The surface covered by this nanobody is a mostly helical patch, rich in alanine and leucine, on the ribonuclease VapC from Tetrasphaera.

Target sequence: MSWFIDSTIPIYAMRAESAWRPRCRAFLARAAAENRPLHCSVEALQEVLFHRLRRTSREQALAEVVALEASVVAHDFSLDVWRSARQLAAGGDLRGRDAIHAATALALGFTEIVSIDADFDGAPGLRRVNP

Starting nanobody: QVQLQESGGGLVQAGGSLRLSCAASEHISGDHVDGWFRQAPGKEREFVAAILLVLGVTYYADSVKGRFTISRDNAKRTQYLQMSSLKPEDTAVYYCAAGPHLYRFTRPENVDYWGQGTQVTVSS

Backbone model:
């Protein structure tokens, strides 16, 4: 069994101060211990890089996202995914990059997304699960 | 090429403690999972513990959870396995290991670098 995650999971695992850090780290440790693949959109990798570039050196941020990439199964942000995300955004339920994550998860047949972001609670066909 | 060198193995009585060290001969580029496996006579090599420091992730085989602690000192290029409450069942050759993948690391075939092994013997 595998999980689909958005960028909030690795971002909060890396943050210096957050009440969510222990939970995100525990979730990642459980997935690794159970040998369960973590799936994400390539957009999640870009979001982690963008977040970390503002908070640490360029060298460190790049090393972090390469480590994350090696630890997940990342999926392309294709034109088909974009079209699906656009339809989700048109429905008013999701905004911005959240629509890309939701569209990617749905295209792969996932019915759940592991995320801290409550905006996914409004995504049709996809249920948000806390880490 | 990267070489891993274990130290700290030996003979210890049940209930005792032991600290294993594993030093890398050079910096492993970027991002990797460090860990430990063990192999008892006549058994397959099995996962013990792993750390991916970048994400703050440590995880353990069920048989050692709560008794063993893995850590890493990046400045010294050294990882450590602190073993406490040792049991005769922990007797094995312990191998340090490094590889690129967090979720695949528990499988020996996905390890990129192995140490030579260090014997740990726990007597009754």
């Amino acid at each position: 069994m595998s999980w689909f995650i958005d960028s909030t999971i690795p971002i909060y695992a890396m943050r210096a101060e957050s009440a969510w850090r222990p939970r995100c780290r525990a979730f990642l440790a459980r997935a690794a211990a159970e040998n369960r693949p973590l799936h994400c959109s390539v957009e999640a990798l870009q979001e982690v890089l963008f977040h970390r570039l503002r908070r640490t050196s360029r060298e460190q941020a790049l090393a972090e996202v390469v480590a994350l990439e090696a630890s997940v199964v990342a999926h392309d942000f294709s034109l088909d995914v974009w079209r699906s995300a656009r339809q989700l955004a048109a429905g008013g339920d999701l905004r911005g990059r959240d629509a890309i994550h939701a569209a990617t998860a749905l295209a792969l047949g996932f019915t759940e997304i592991v995320s801290i972001d409550a905006d996914f609670d409004g995504a049709p066909g996809l249920r948000r699960v806390n880490p | 090429q990267v070489q891993l060198q274990e130290s700290g193995g030996g003979l210890v009585q049940a209930g005792g403690s032991l600290r294993l060290s594993c030093a890398a001969s050079e910096h492993i580029s970027g991002d990797h999972v460090d860990g430990w496996f063990r192999q008892a006579p006549g058994k397959e090599r099995e996962f013990v513990a792993a750390i991916l420091l970048v994400l703050g992730v440590t995880y353990y085989a069920d048989s050692v959870k709560g008794r063993f602690t893995i850590s890493r000192d990046n400045a010294k290029r050294t990882q450590y396995l602190q073993m406490s409450s040792l049991k005769p069942e922990d007797t094995a050759v312990y191998y340090c290991a490094a590889g690129p993948h967090l979720y695949r690391f528990t499988r020996p075939e996905n390890v990129d670098y192995w140490g030579q092994g260090t014997q740990v013997t726990v007597s009754s």

In the starting design, the binder's CDR2 loop set V54 against target E64, L55 against M14, and V57 and Y59 along the helix running through L28 and A33. From CDR3, H101, L102 and Y103 reached target A70, S71, A32 and P37, while D31 of CDR1 rested on target A67.

All structures and binding outcomes here are computational estimates, and none has been measured. Each candidate was made from the best design so far, called the parent, and compared with it.

The first candidate carried T106F in CDR3, and predicted affinity fell sharply. The threonine had only grazed target A32, A33 and N35, and with phenylalanine the binder could not be placed reliably. There may be too little room here for a ring.

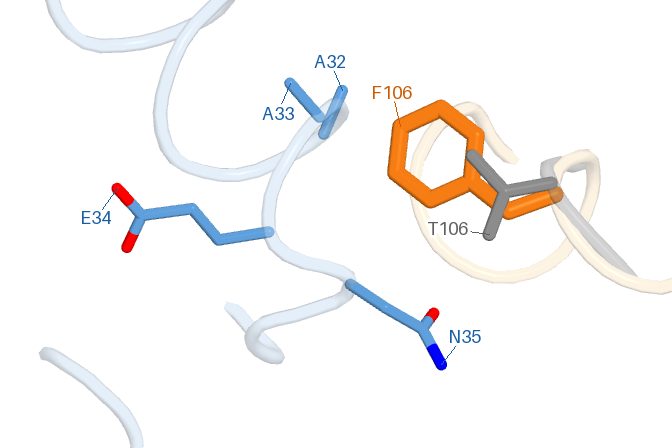
T106F laid onto the parent's pose near target A32, A33, E34 and N35, with the old side chain gray, the new one orange and target residues blue. Only one of the repeated predictions is pictured each time, with dashes for its possible hydrogen bonds; the discussion ignores those that don't recur across predictions.

Pairing G56Q in CDR2 with L102T in CDR3 was computed to be highly unfavorable. Binder G56 had brushed target R25, and L102 had rested on A32 and S71. No convincing complex emerged, perhaps through lost glycine flexibility, a shorter side chain at 102, or both.

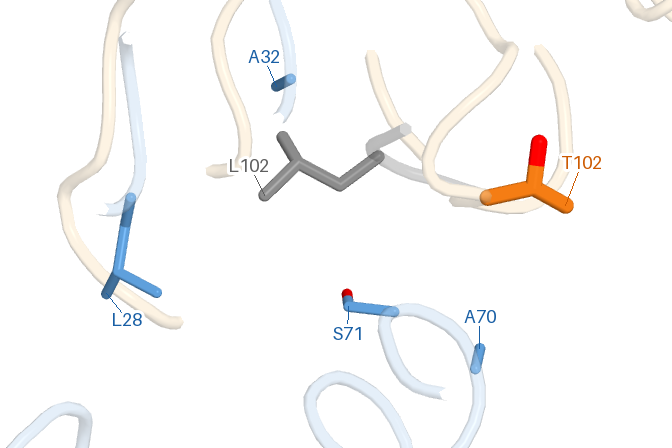
L102T with target L28, A32, A70 and S71.

The CDR2 swap L55D was predicted to impair binding severely. Leucine had lain against target M14, whereas the aspartate candidate found no dependable position. A carboxylate is costly to strip of water, and a methionine neighbor probably offered little in return.

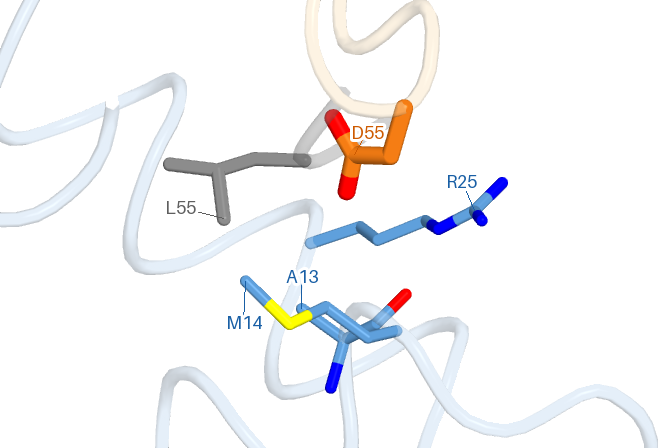
L55D laid onto the parent's pose, with target A13, M14 and R25.

With L55F and Y59R together, the nanobody was expected to be a much weaker binder. The swaps altered both the contact with target M14 and the tyrosine covering A29, A32 and A33, leaving the binding mode uncertain. Either extra bulk at 55 or a charge over the alanines could have been responsible.

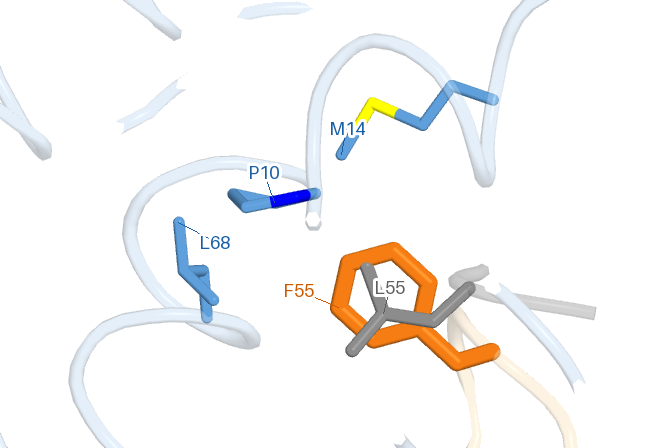
L55F with target P10, M14 and L68.

Predicted affinity rose with L52F in CDR2. Leucine had hardly reached target S71, but phenylalanine lay against both A67 and S71. Binder L55 also gained contact with target P10 and L68 and a backbone hydrogen bond to R25. The larger ring seems to have filled a gap and helped seat the loop. This candidate became the parent.

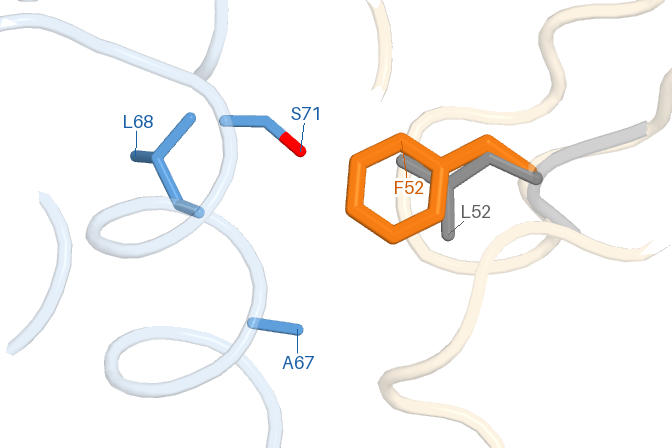
L52F with target A67, L68 and S71.

For the CDR3 pair L102N and R104Y, predicted binding was greatly reduced. In the parent, L102 covered target A32 and made a backbone hydrogen bond with S71, while R104 skimmed N35. The candidate had no reliable placement. A polar amide may suit the alanine surface poorly, though the tyrosine could share the blame.

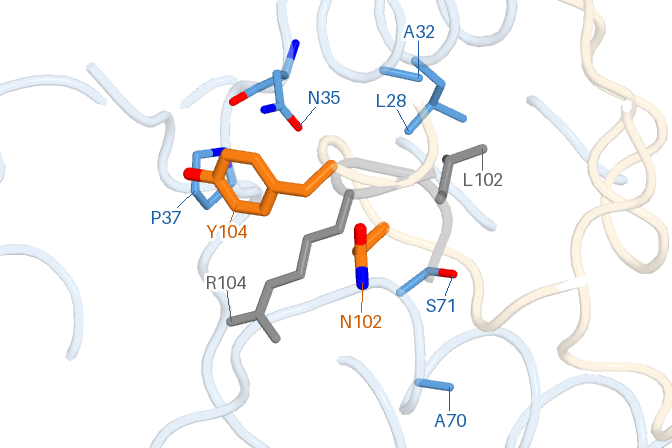
L102N and R104Y laid onto the parent's pose, with target L28, A32, N35, P37, A70 and S71.

L102E, on its own, was computed to be strongly unfavorable. No trustworthy complex remained once glutamate replaced the leucine between target A32 and S71. This swap isolated position 102 and suggested that the site prefers a nonpolar occupant.

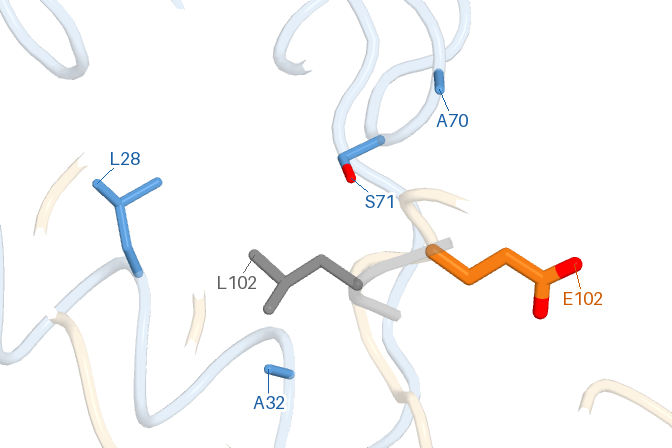
L102E laid onto the parent's pose, with target L28, A32, A70 and S71.

The next candidate carried L55Y, and predicted affinity fell steeply. The parent's leucine nestled among target P10, M14, L28 and L68, but the tyrosine version could not be positioned with confidence. Its rigid ring and hydroxyl plausibly fit that hydrophobic pocket poorly.

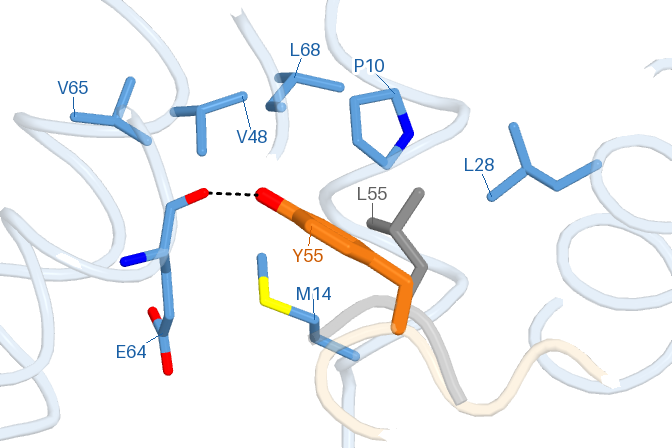
L55Y with target P10, M14, L28, V48, E64, V65 and L68.

H101S in CDR3 was predicted to improve binding greatly. Serine kept the hydrogen bond that histidine had made to the backbone of target A70, while binder Y103 lost its contact with S71. These contacts do not explain so large a gain, although a smaller side chain may make the bond with less crowding. The swap was carried forward.

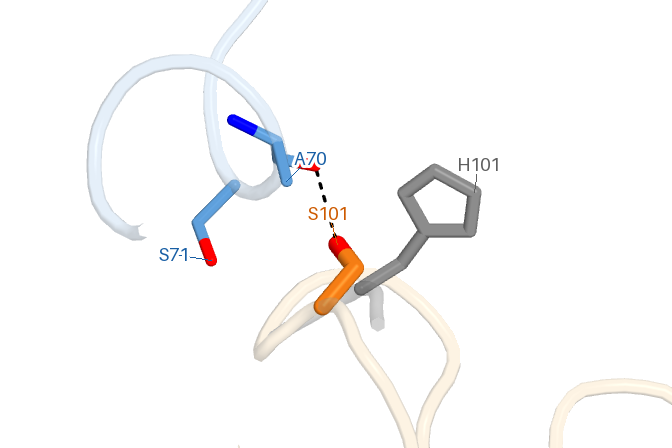
H101S with target A70 and S71.

Combining the reversal S101H with R104D reduced predicted binding. Histidine kept the bond to target A70 and also pressed against that residue, and binder Y103 regained S71, so added contact was no guarantee of improvement. Aspartate, like arginine, only grazed target N35. The result fit a preference for serine at 101, though the charge reversal may also have mattered.

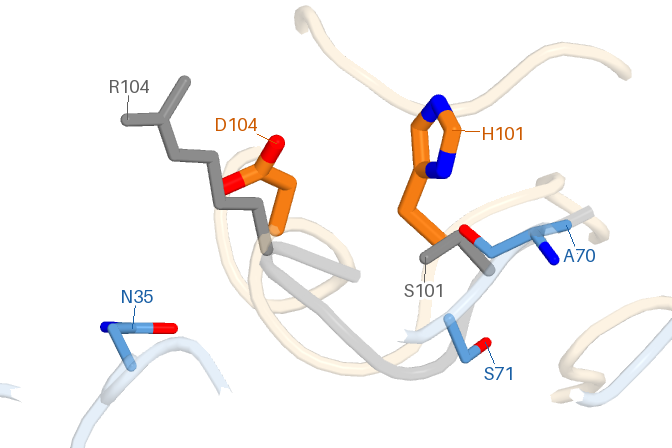
S101H and R104D with target N35, A70 and S71.

The candidate with L102M and R107V, both in CDR3, was expected to be a stronger binder. Methionine preserved the contact with target A32 and the backbone hydrogen bond with S71, and also reached L28. Binder R107 had brushed target N35, whereas valine made no lasting contact. A longer, flexible nonpolar chain at 102 is an appealing explanation, but neither swap was tested alone. Both entered the parent.

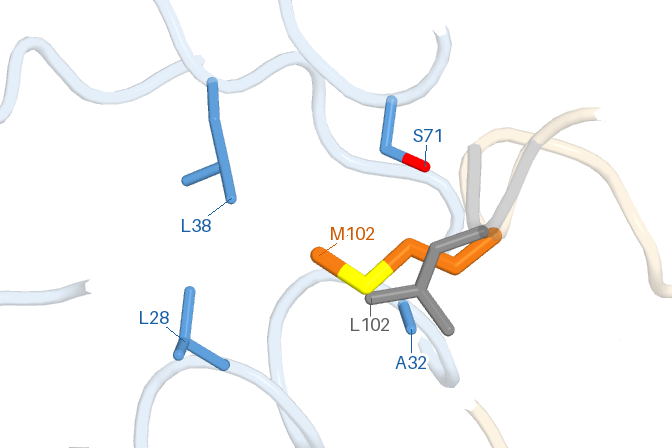
L102M with target L28, A32, L38 and S71.

Predicted binding dropped sharply when L55R was combined with Y59F. The binder's position became uncertain, so no new contacts could be trusted. Arginine would bring a long, charged chain to the pocket around target M14 and L68, a likelier problem than losing a hydroxyl near A32 and A33, though the effects were not separated.

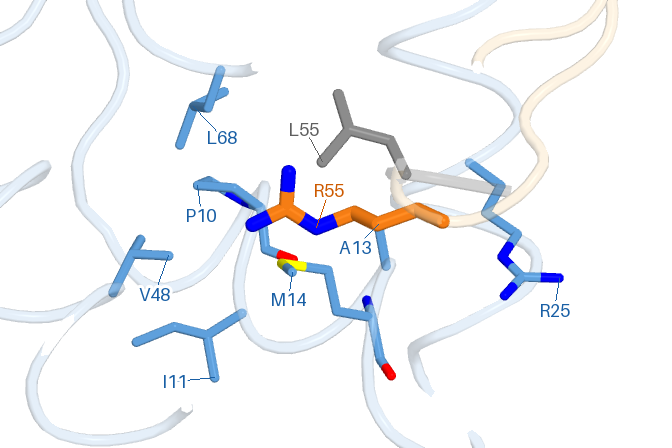
L55R laid onto the parent's pose, with target residues including P10, M14, R25 and L68.

F52S with R104G was computed to be very unfavorable. Serine gave up the ring's hold on target A67, and binder L55 lost P10, L28 and L68. Glycine traded arginine's packing against target N35 for a backbone hydrogen bond. New contacts from binder H32 and V54 to target A67, and from M102 to S71, did not compensate. Despite the accompanying swap, the pattern supported the idea that F52 helps seat L55.

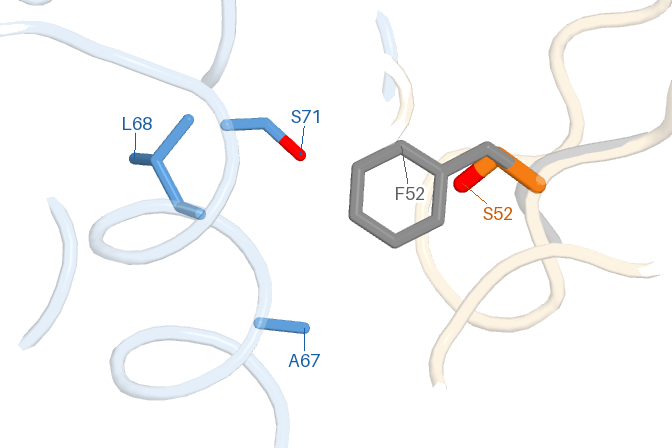
F52S with target A67, L68 and S71.

After G30S in CDR1, predicted binding was essentially unchanged. Glycine had made no consistent contact, and serine only just reached target Q60, probably too peripheral a touch to matter. The parent kept its glycine.

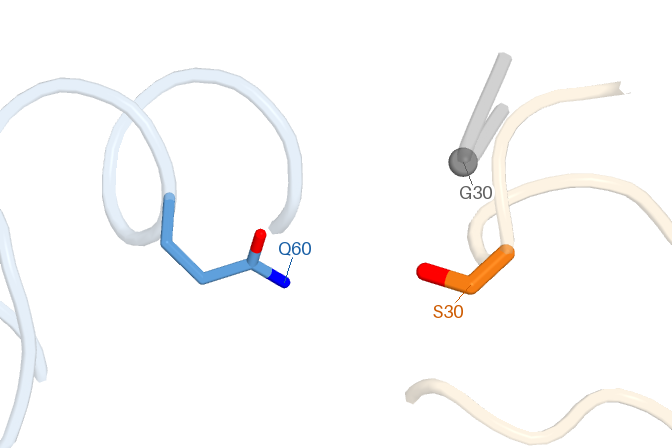
G30S near target Q60, with the parent laid onto the new pose.

Together, V57I in CDR2 and P100R in CDR3 were predicted to improve binding. Isoleucine retained valine's contacts with target L28 and A29 and extended to R25, whose side chain has a hydrocarbon stem. Arginine lightly touched target A67 as well as A70 and S71, which proline had skimmed. Binder M102 meanwhile shifted its packing from target L28 to S71. Fuller coverage of the helix may have helped, but the credit could not be divided, and both swaps were kept.

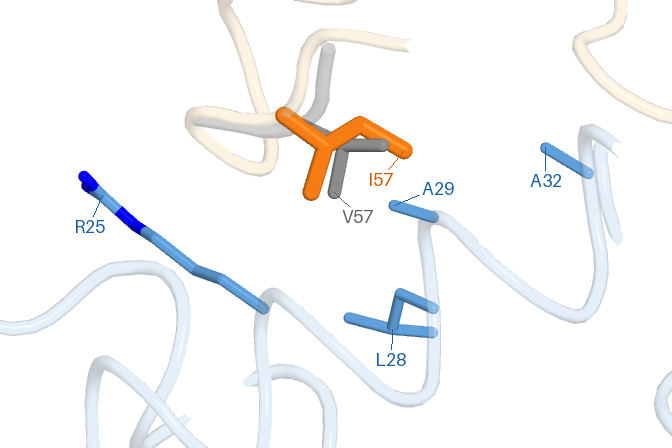
V57I with target R25, L28, A29 and A32.

L55Q gave a candidate expected to be a far weaker binder. No credible arrangement replaced the one that had put leucine among target P10, M14, L28 and L68. Glutamine is close to leucine in size, so its polarity was the probable difficulty.

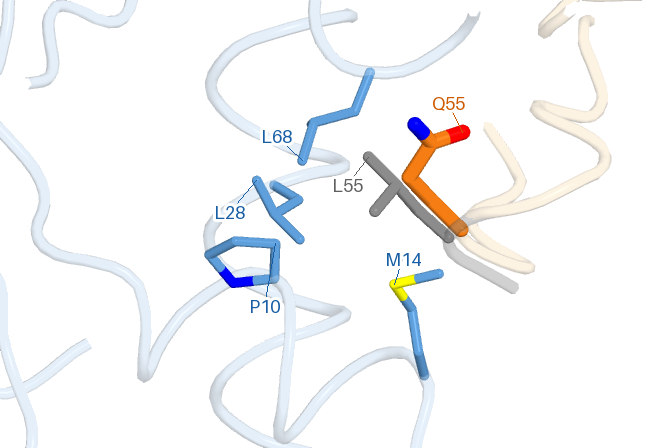
L55Q laid onto the parent's pose, with target P10, M14, L28 and L68.

With L55V and Y59R, predicted affinity fell a long way, and the complex could not be modelled confidently. Valine is nonpolar but may be too short for leucine's pocket, while arginine removed the aromatic cover from target A32 and A33. Either could account for the loss.

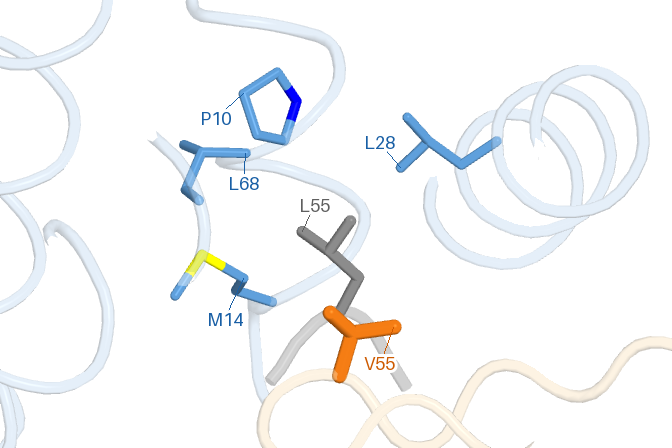
L55V laid onto the parent's pose, with target P10, M14, L28 and L68.

The best design overall carried L52F, V57I, P100R, H101S, L102M and R107V. It had a confidently modelled interface and was expected to be a much stronger binder than the starting nanobody.

Final sequence: QVQLQESGGGLVQAGGSLRLSCAASEHISGDHVDGWFRQAPGKEREFVAAIFLVLGITYYADSVKGRFTISRDNAKRTQYLQMSSLKPEDTAVYYCAAGRSMYRFTVPENVDYWGQGTQVTVSS

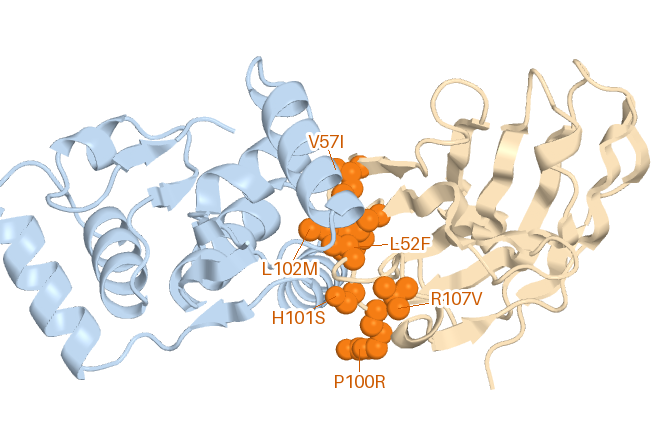
The final complex, with the target pale blue, the binder pale orange and side chains that differ from the start as orange spheres.

Against this target, the predictions favor closely fitted nonpolar side chains, especially in CDR2. Binder L55 occupies the pocket formed by target P10, M14, L28 and L68, and every candidate that replaced it, alone or with another swap, had much lower predicted affinity. Phenylalanine at 52 covers target A67 and appears to support that fit. Binder I57 and Y59 lay an aliphatic chain and an aromatic ring along the target helix from R25 to A33.

In CDR3, the predictions favor a small hydrogen bond donor at 101, facing the backbone of target A70, and leucine or methionine at 102, between A32 and S71. Binder Y103, R104 and T106 meet the target loop from N35 to P37, the latter two through hydrogen bonds to N35. The computed results argue against polar, charged or aromatic residues at 55, a negative charge at 102 and a bulky ring at 106. Less certainly, because they came only in pairs, they also discourage serine at 52, arginine at 59 and small polar residues at 102.